# Reading a minibinder's interface with a bacterial YchJ-like protein

The starting design is a helical, 80-residue minibinder set against the helices and strands of a bacterial YchJ-like middle NTF2-like domain-containing protein.

Target sequence: MTKEKLCPCGSKLKYDNCCQIFIDRIKLPKTPEQLMRSRYTAYSMANIDYIQETMCGDALQDFDALDARNWAQSVKWLKLEVVRSNMSTEYTGIVEFIAYYRYHNKKHRLHEVSQFELIDQRWYYTGQLNL

Starting binder: QRYVEDAKEFDEIVNSEKFYSLLGYKSVEEQQRKISVPMTPLFYYVAELYAHSKRTGKKEELDAAAAKYRKILERQRRQQ

The two are predicted to dock like this:
Amino acid sequence: MTKEKLCPCGSKLKYDNCCQIFIDRIKLPKTPEQLMRSRYTAYSMANIDYIQETMCGDALQDFDALDARNWAQSVKWLKLEVVRSNMSTEYTGIVEFIAYYRYHNKKHRLHEVSQFELIDQRWYYTGQLNL
Amino acid sequence: QRYVEDAKEFDEIVNSEKFYSLLGYKSVEEQQRKISVPMTPLFYYVAELYAHSKRTGKKEELDAAAAKYRKILERQRRQQ
């Protein structure tokens, strides 16, 4: 099996032609979905700096980088399913996703509708919407 | 530090009324639906401290982490 891997985000593209371009700051995500997929991949690599840099507002205020790093290092990411994504306005959008991971050798499921905002030509995660 | 010993203990903790009430939820169902991405690390940290407190009787770290969690949850609810 090749060690040149497909992107963890489930896009079926190679990592170096998918989330890596955003995580390595070569390009900025152009859509909420691109940002969300890159944040999932960054979590799977425990790249918490990228997570923190891509948040703003109350989501950032509520964020603790040490807690996030400890948790990210304790889980094994299994799968990401993007259910839907759409722009609400030119400057706002959502992504509904389901992420699967293993903690203490048990499968867990995170289902969220995430809200994103475009500020100064950069997309940021700003929080969740109630389902 | 991981104080939870296995998946069975984790499930017993996070499905218990004492635990979800400590975090400010009214049921396991609400807890499962309302944990946001930013809250997830703290949720697991509180679960670890809960296990630690059960064995040692030490409540200070648990109560502080749970209070932090509840403040975040309250803030999110006011914005909805």

Binder helix 4 lies at the centre, along the target's Tyr43, Trp71 and Tyr101. Helix 1 meets the stretch from target Tyr103 to His108, while helix 5 faces an acidic patch of target Asp58, Asp62, Asp64 and Asp67.

All structures and binding effects here are computed rather than measured, and may be mistaken. Each mutant carries substitutions in the binder and is compared with its parent, the best design up to that point.

## The flanking helices and the aromatic patch

A7D with K68L is predicted to weaken binding sharply. In the parent, Ala7 rests against target Lys106, and Lys68 forms salt bridges with target Asp64 and Asp67. Leucine cannot pair with those acids, a plausible cost, but the mutant has no reliable pose and either substitution could be responsible.

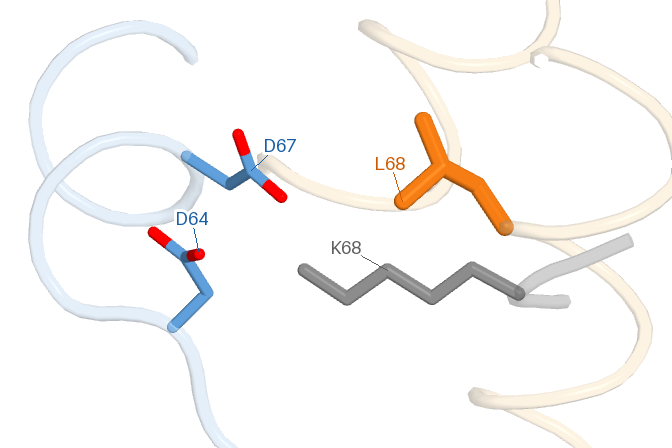
K68L, laid onto the parent's pose, near target Asp64 and Asp67, with the old side chain gray, the new one orange and target residues blue. The close-ups each come from a single predicted structure, whose polar contacts are dashed; a bond that most other predictions lack is treated as absent in the text.

F10G is expected to reduce affinity. The parent's Phe10 reaches from helix 1 to target Tyr103 and His108. The mutant cannot be placed confidently, but glycine presumably gives up that ring packing and may loosen the helix.

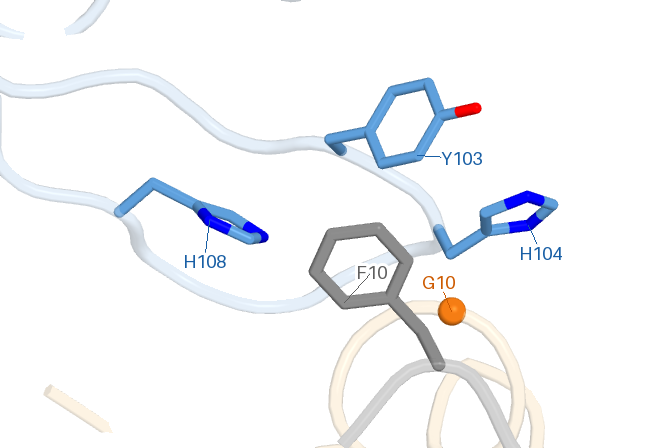
F10G, overlaid on the parent's pose, with target Tyr103, His104 and His108.

For Y44L, the prediction is much weaker binding. Binder Tyr44, on helix 4, nestles among target Trp71, Tyr101, Tyr103 and His108, hydrogen bonding to Tyr101 and His108. No trustworthy pose emerges with leucine, which suggests that hydrophobicity alone cannot replace the ring and hydroxyl.

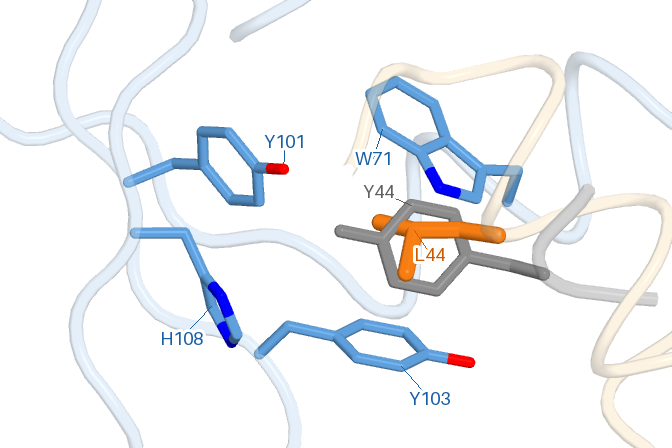
Y44L among target Trp71, Tyr101, Tyr103 and His108.

Combining Y44V with I72R is expected to reduce affinity greatly. Valine is shorter still and less suited to a helix, while arginine replaces the Ile72 that touches target Asp62. The mutant's placement is uncertain. Losing tyrosine again fits the result, but arginine's share is unknown.

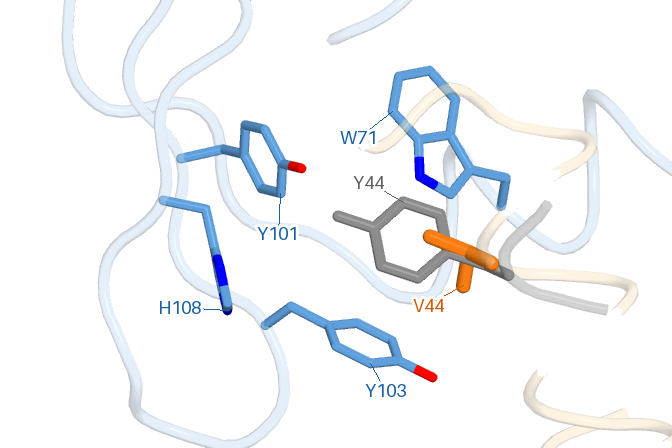
Y44V beside target Trp71, Tyr101, Tyr103 and His108.

## Around target Asp67 and Lys106

D11S plus P41I is predicted to weaken binding. In the parent, Asp11 makes a salt bridge to target Lys106, and Pro41 fits against target Asp67, Ala68 and Trp71. Serine removes a charge and isoleucine adds bulk; either might matter, and there is no dependable pose to consult.

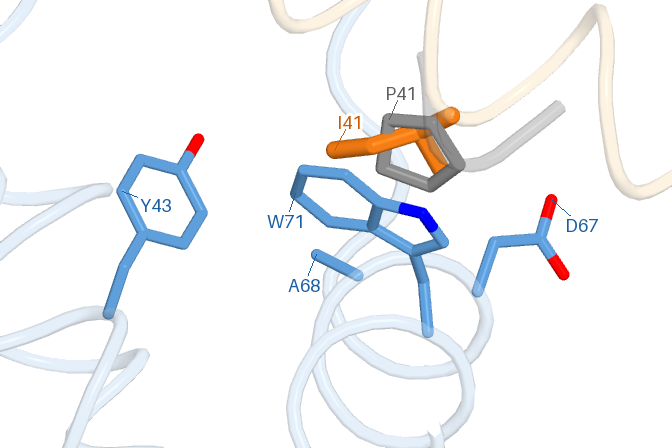
P41I with target Tyr43, Asp67, Ala68 and Trp71.

Y45K is expected to enhance affinity. Tyr45 on binder helix 4 only grazes target Asp67, whereas lysine lies against it and forms a salt bridge, the likely source of the gain. The binder also shifts: its Arg2 gains a hydrogen bond to target His104, while its Ala7, Ser36 and Val37 lose some packing. This mutant becomes the parent.

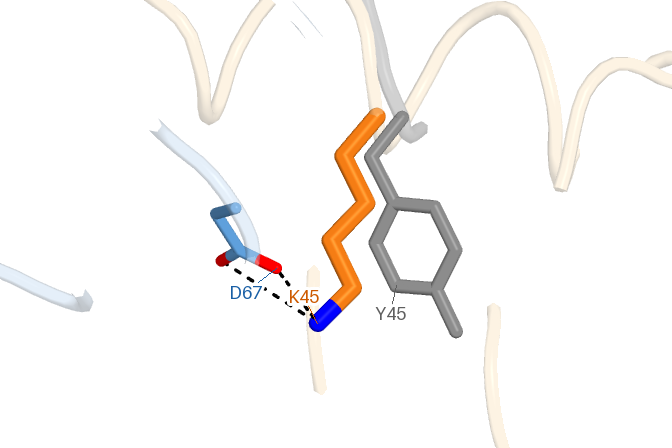
Y45K next to target Asp67.

With P41L, predicted binding weakens severely. The parent's Pro41 sits against target Ala68 and Trp71, and the leucine mutant finds no convincing pose. Together with the isoleucine mutant, this hints that the spot suits proline's compact shape better than a larger, branched side chain.

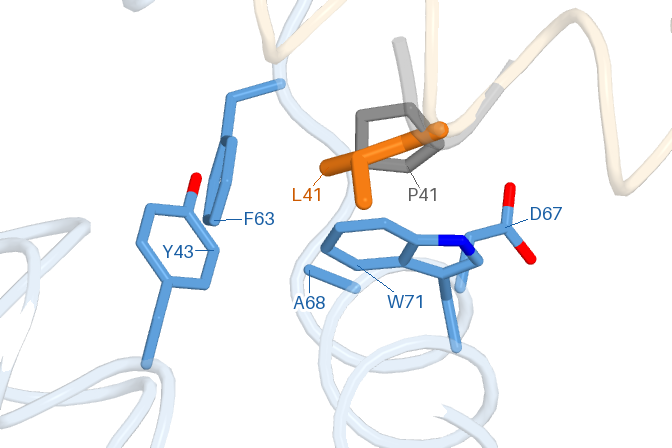
P41L near target Tyr43, Phe63, Asp67, Ala68 and Trp71.

The helix 1 pair F10Y and D11H is expected to reduce affinity. Tyrosine keeps phenylalanine's contacts with target Tyr103 and His108 but not His104. Histidine trades the salt bridge to target Lys106 for a hydrogen bond. The lost charge pair may outweigh the contacts that binder Ser36 and Val37 recover.

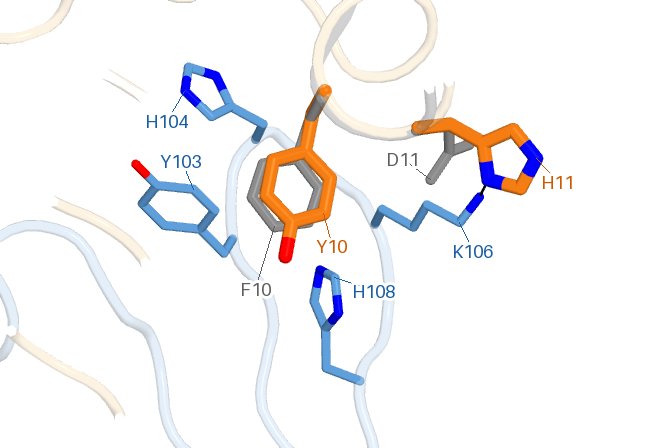
F10Y and D11H with target Tyr103, His104, Lys106 and His108.

## The hydrophobic pocket and the interface edges

V37M with Q79R is predicted to strengthen binding substantially. The parent's Val37 has no consistent contact, but methionine reaches a pocket of target Tyr40, Tyr43, Trp77, Phe97 and Leu110, and its backbone hydrogen bonds to target Glu112. A long, flexible, nonpolar side chain seems well matched to that lining.

On binder helix 5, Arg79 turns glutamine's hydrogen bond with target Asp58 into a salt bridge and bonds to the backbone of target Thr126. The pose moves too, so the credit cannot be divided. Both substitutions carry forward.

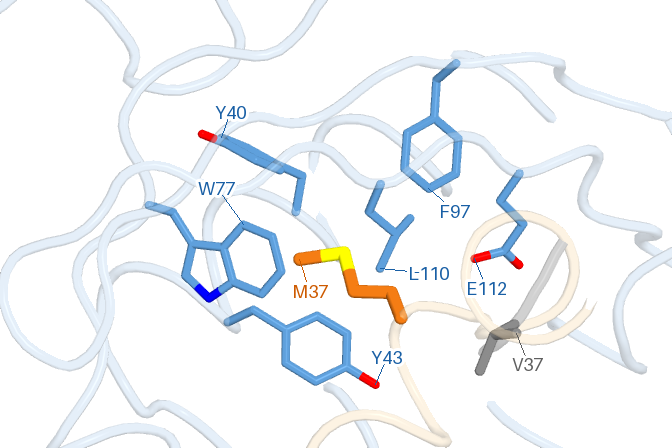
V37M, with the old binder laid onto the new pose, among target Tyr40, Tyr43, Trp77, Phe97, Leu110 and Glu112.

S36Y together with Q80Y is expected to reduce affinity. Binder Tyr36 keeps serine's contact with target Gln128, leaves Glu112 and hydrogen bonds to Asp62. Binder Gln80 bonds to target Gln128 and Asn130, whereas Tyr80 finds no lasting partner. Losing that polar attachment may contribute.

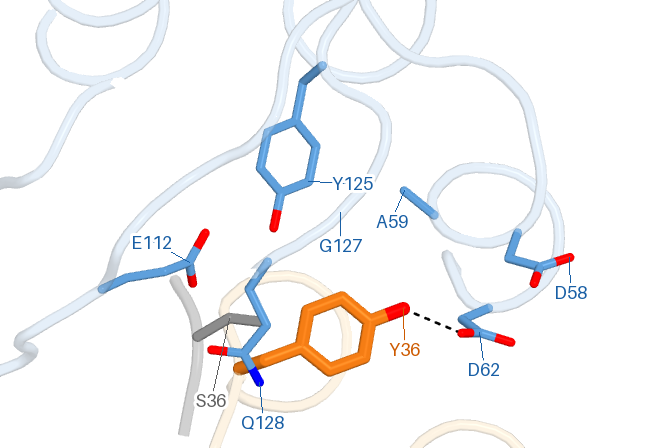
S36Y with nearby target residues including Asp62, Glu112, Tyr125 and Gln128.

Pairing R2L with K68L is predicted to weaken binding markedly. Binder Leu2 touches target Tyr103 and His104 but lacks arginine's hydrogen bond to the histidine. Binder Leu68 loses the salt bridge to target Asp64 and makes no stable contact instead. Both mutants containing K68L fare very poorly, which casts suspicion on it without isolating it.

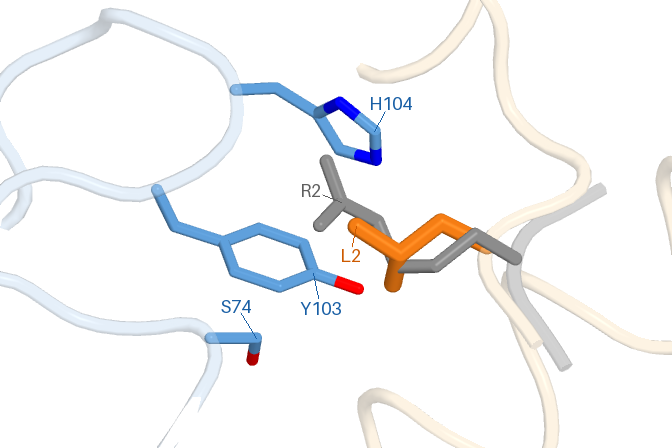
R2L near target Ser74, Tyr103 and His104.

I72L lowers the expected affinity. Both isomers lean on target Asp62, so the local contacts do not explain the difference. Elsewhere, binder Tyr44 gains contact with target His108, while binder Ser36 and Met37 lose target Glu112 and Tyr40, respectively.

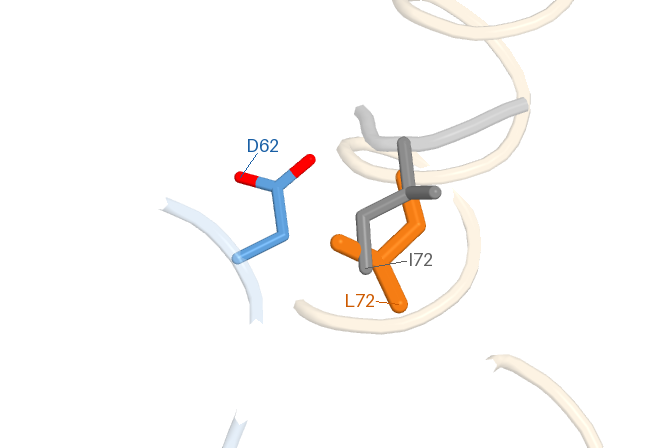
I72L against target Asp62.

## The target's tryptophans and C-terminal tail

K34E plus T40L is predicted to strengthen binding. The parent's Thr40 touches only target Trp71; leucine extends to Trp77 and Tyr101 as well, probably burying more aromatic surface. Binder Glu34 retains lysine's hydrogen bond to target Asn130, presses against that residue and adds a backbone hydrogen bond to target Gln128. Binder Arg33 also pairs backbones with target Leu131, and binder Arg79 gains a salt bridge to target Glu117. Either substitution may drive the gain, and both join the parent.

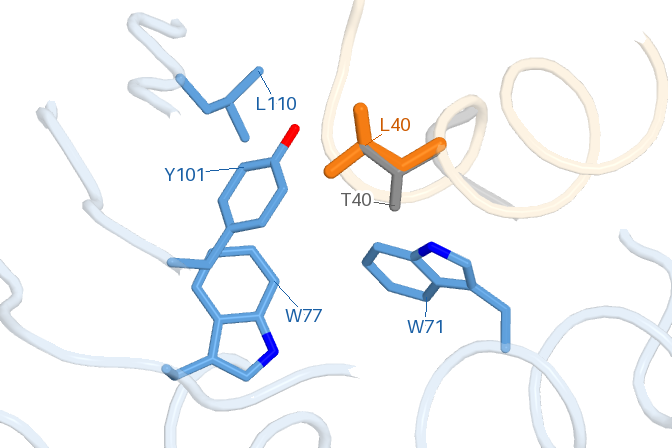
T40L with target Trp71, Trp77, Tyr101 and Leu110.

Reduced affinity is expected from S36T with K45Y. Threonine keeps serine's contacts with target Glu112 and Gln128, while restoring tyrosine removes the salt bridge to target Asp67. Binder Arg33 and Glu34 also lose contacts with the target's tail. The earlier Y45K result points toward the missing lysine, though threonine may add to the cost.

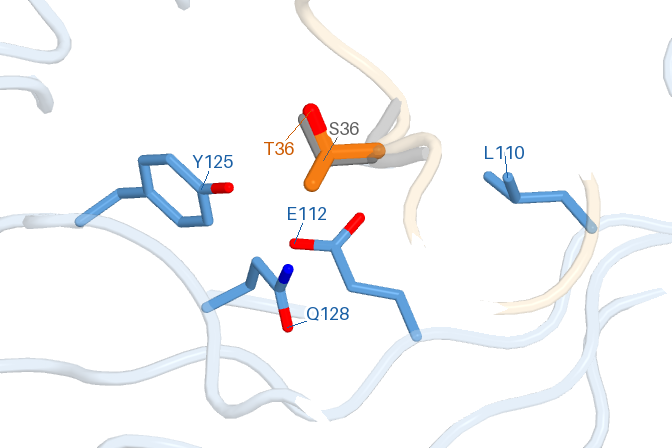
S36T beside target Leu110, Glu112, Tyr125 and Gln128.

R33L leaves predicted binding about the same. Leucine on binder helix 3 still rests against target Leu131, but the backbone hydrogen bond disappears, suggesting that this bond is dispensable. The parent keeps Arg33.

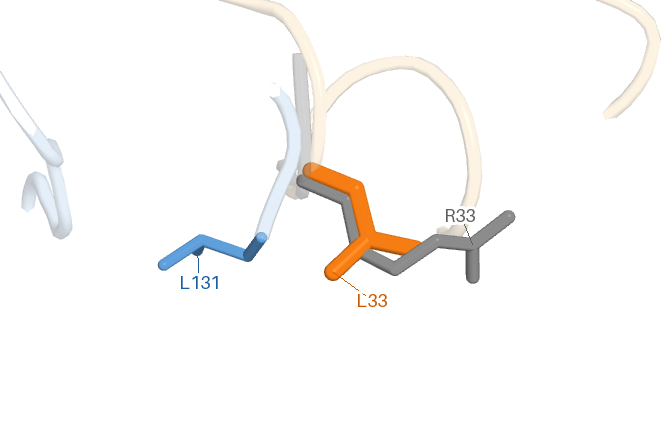
R33L next to target Leu131.

## The histidine patch and the pocket entrance

F10Y alone is expected to leave affinity essentially unchanged. The parent's Phe10 touches target His104 and His108; tyrosine instead meets Tyr103 and His104, hydrogen bonding to the latter. Either ring appears acceptable, making D11H the likelier liability in the earlier pair, although the parent differs. Phe10 stays.

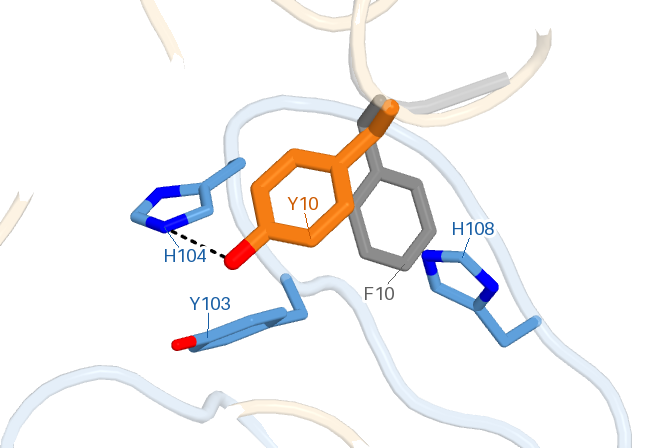
F10Y with target Tyr103, His104 and His108.

S36Y with M37W is predicted to weaken binding. Binder Tyr36 spreads beyond serine's contacts to target Ala59, Asp62, Tyr125 and Gly127. Tryptophan occupies methionine's pocket, gaining target Met36 and Tyr40 but losing Trp77. Meanwhile, binder Arg33 releases target Leu131, and binder Glu34 loses its hydrogen bond to target Asn130. The added bulk may disturb the neighbouring fit, so broader contact need not mean a better interface.

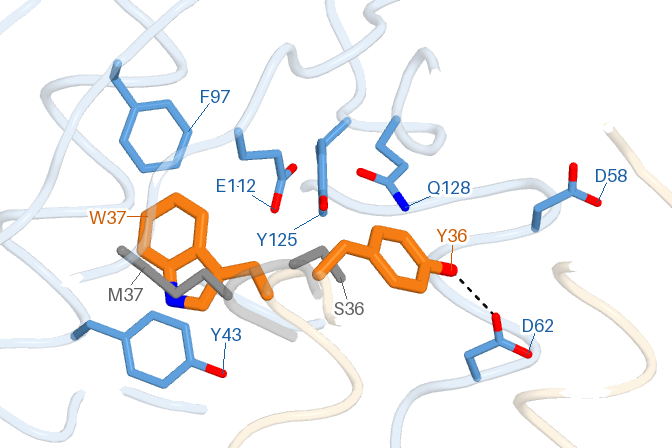
M37W and S36Y with target Tyr43, Asp58, Asp62, Phe97, Glu112, Tyr125 and Gln128.

## The whole interface

The best design of the series carries K34E, V37M, T40L, Y45K and Q79R. It has a confidently modelled interface and is predicted to bind far more strongly than the start.

Final binder: QRYVEDAKEFDEIVNSEKFYSLLGYKSVEEQQREISMPMLPLFYKVAELYAHSKRTGKKEELDAAAAKYRKILERQRRRQ

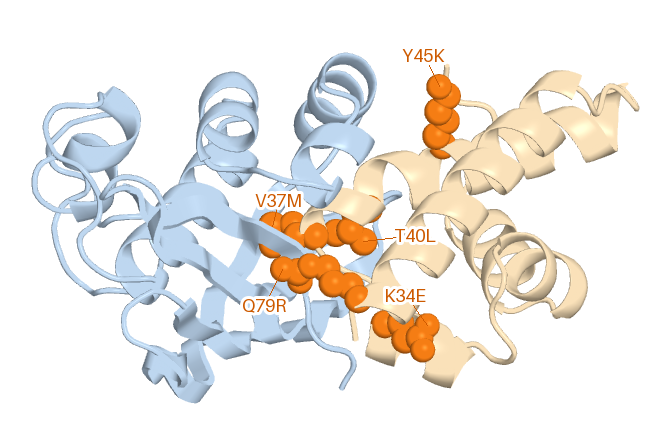
The final complex, with the target pale blue, the binder pale orange and side chains that differ from the start as orange spheres.

The predictions favor a binder whose helix 4 fits the target's aromatic surface: flexible Met37 in the pocket, nonpolar Leu40 against the tryptophans, compact Pro41, and Tyr44 with its ring and hydroxyl. They also favor positive binder residues facing the target's acids, namely Lys45, Lys68, Arg75 and Arg79. Among these charges, only Lys45 is supported by a single substitution, and Arg75 is never varied. Met37 and Leu40 likewise arrive with partners.

At the binder's edges, the favored pattern is an aromatic ring at 10, an acid at 11, isoleucine at 72, and hydrogen-bonding residues at 34 and 80. The predictions argue against an aliphatic replacement at 44, glycine at 10 or extra bulk at 41. More tentatively, they disfavor large rings at 36 and 37 and the loss of positive charge at 68.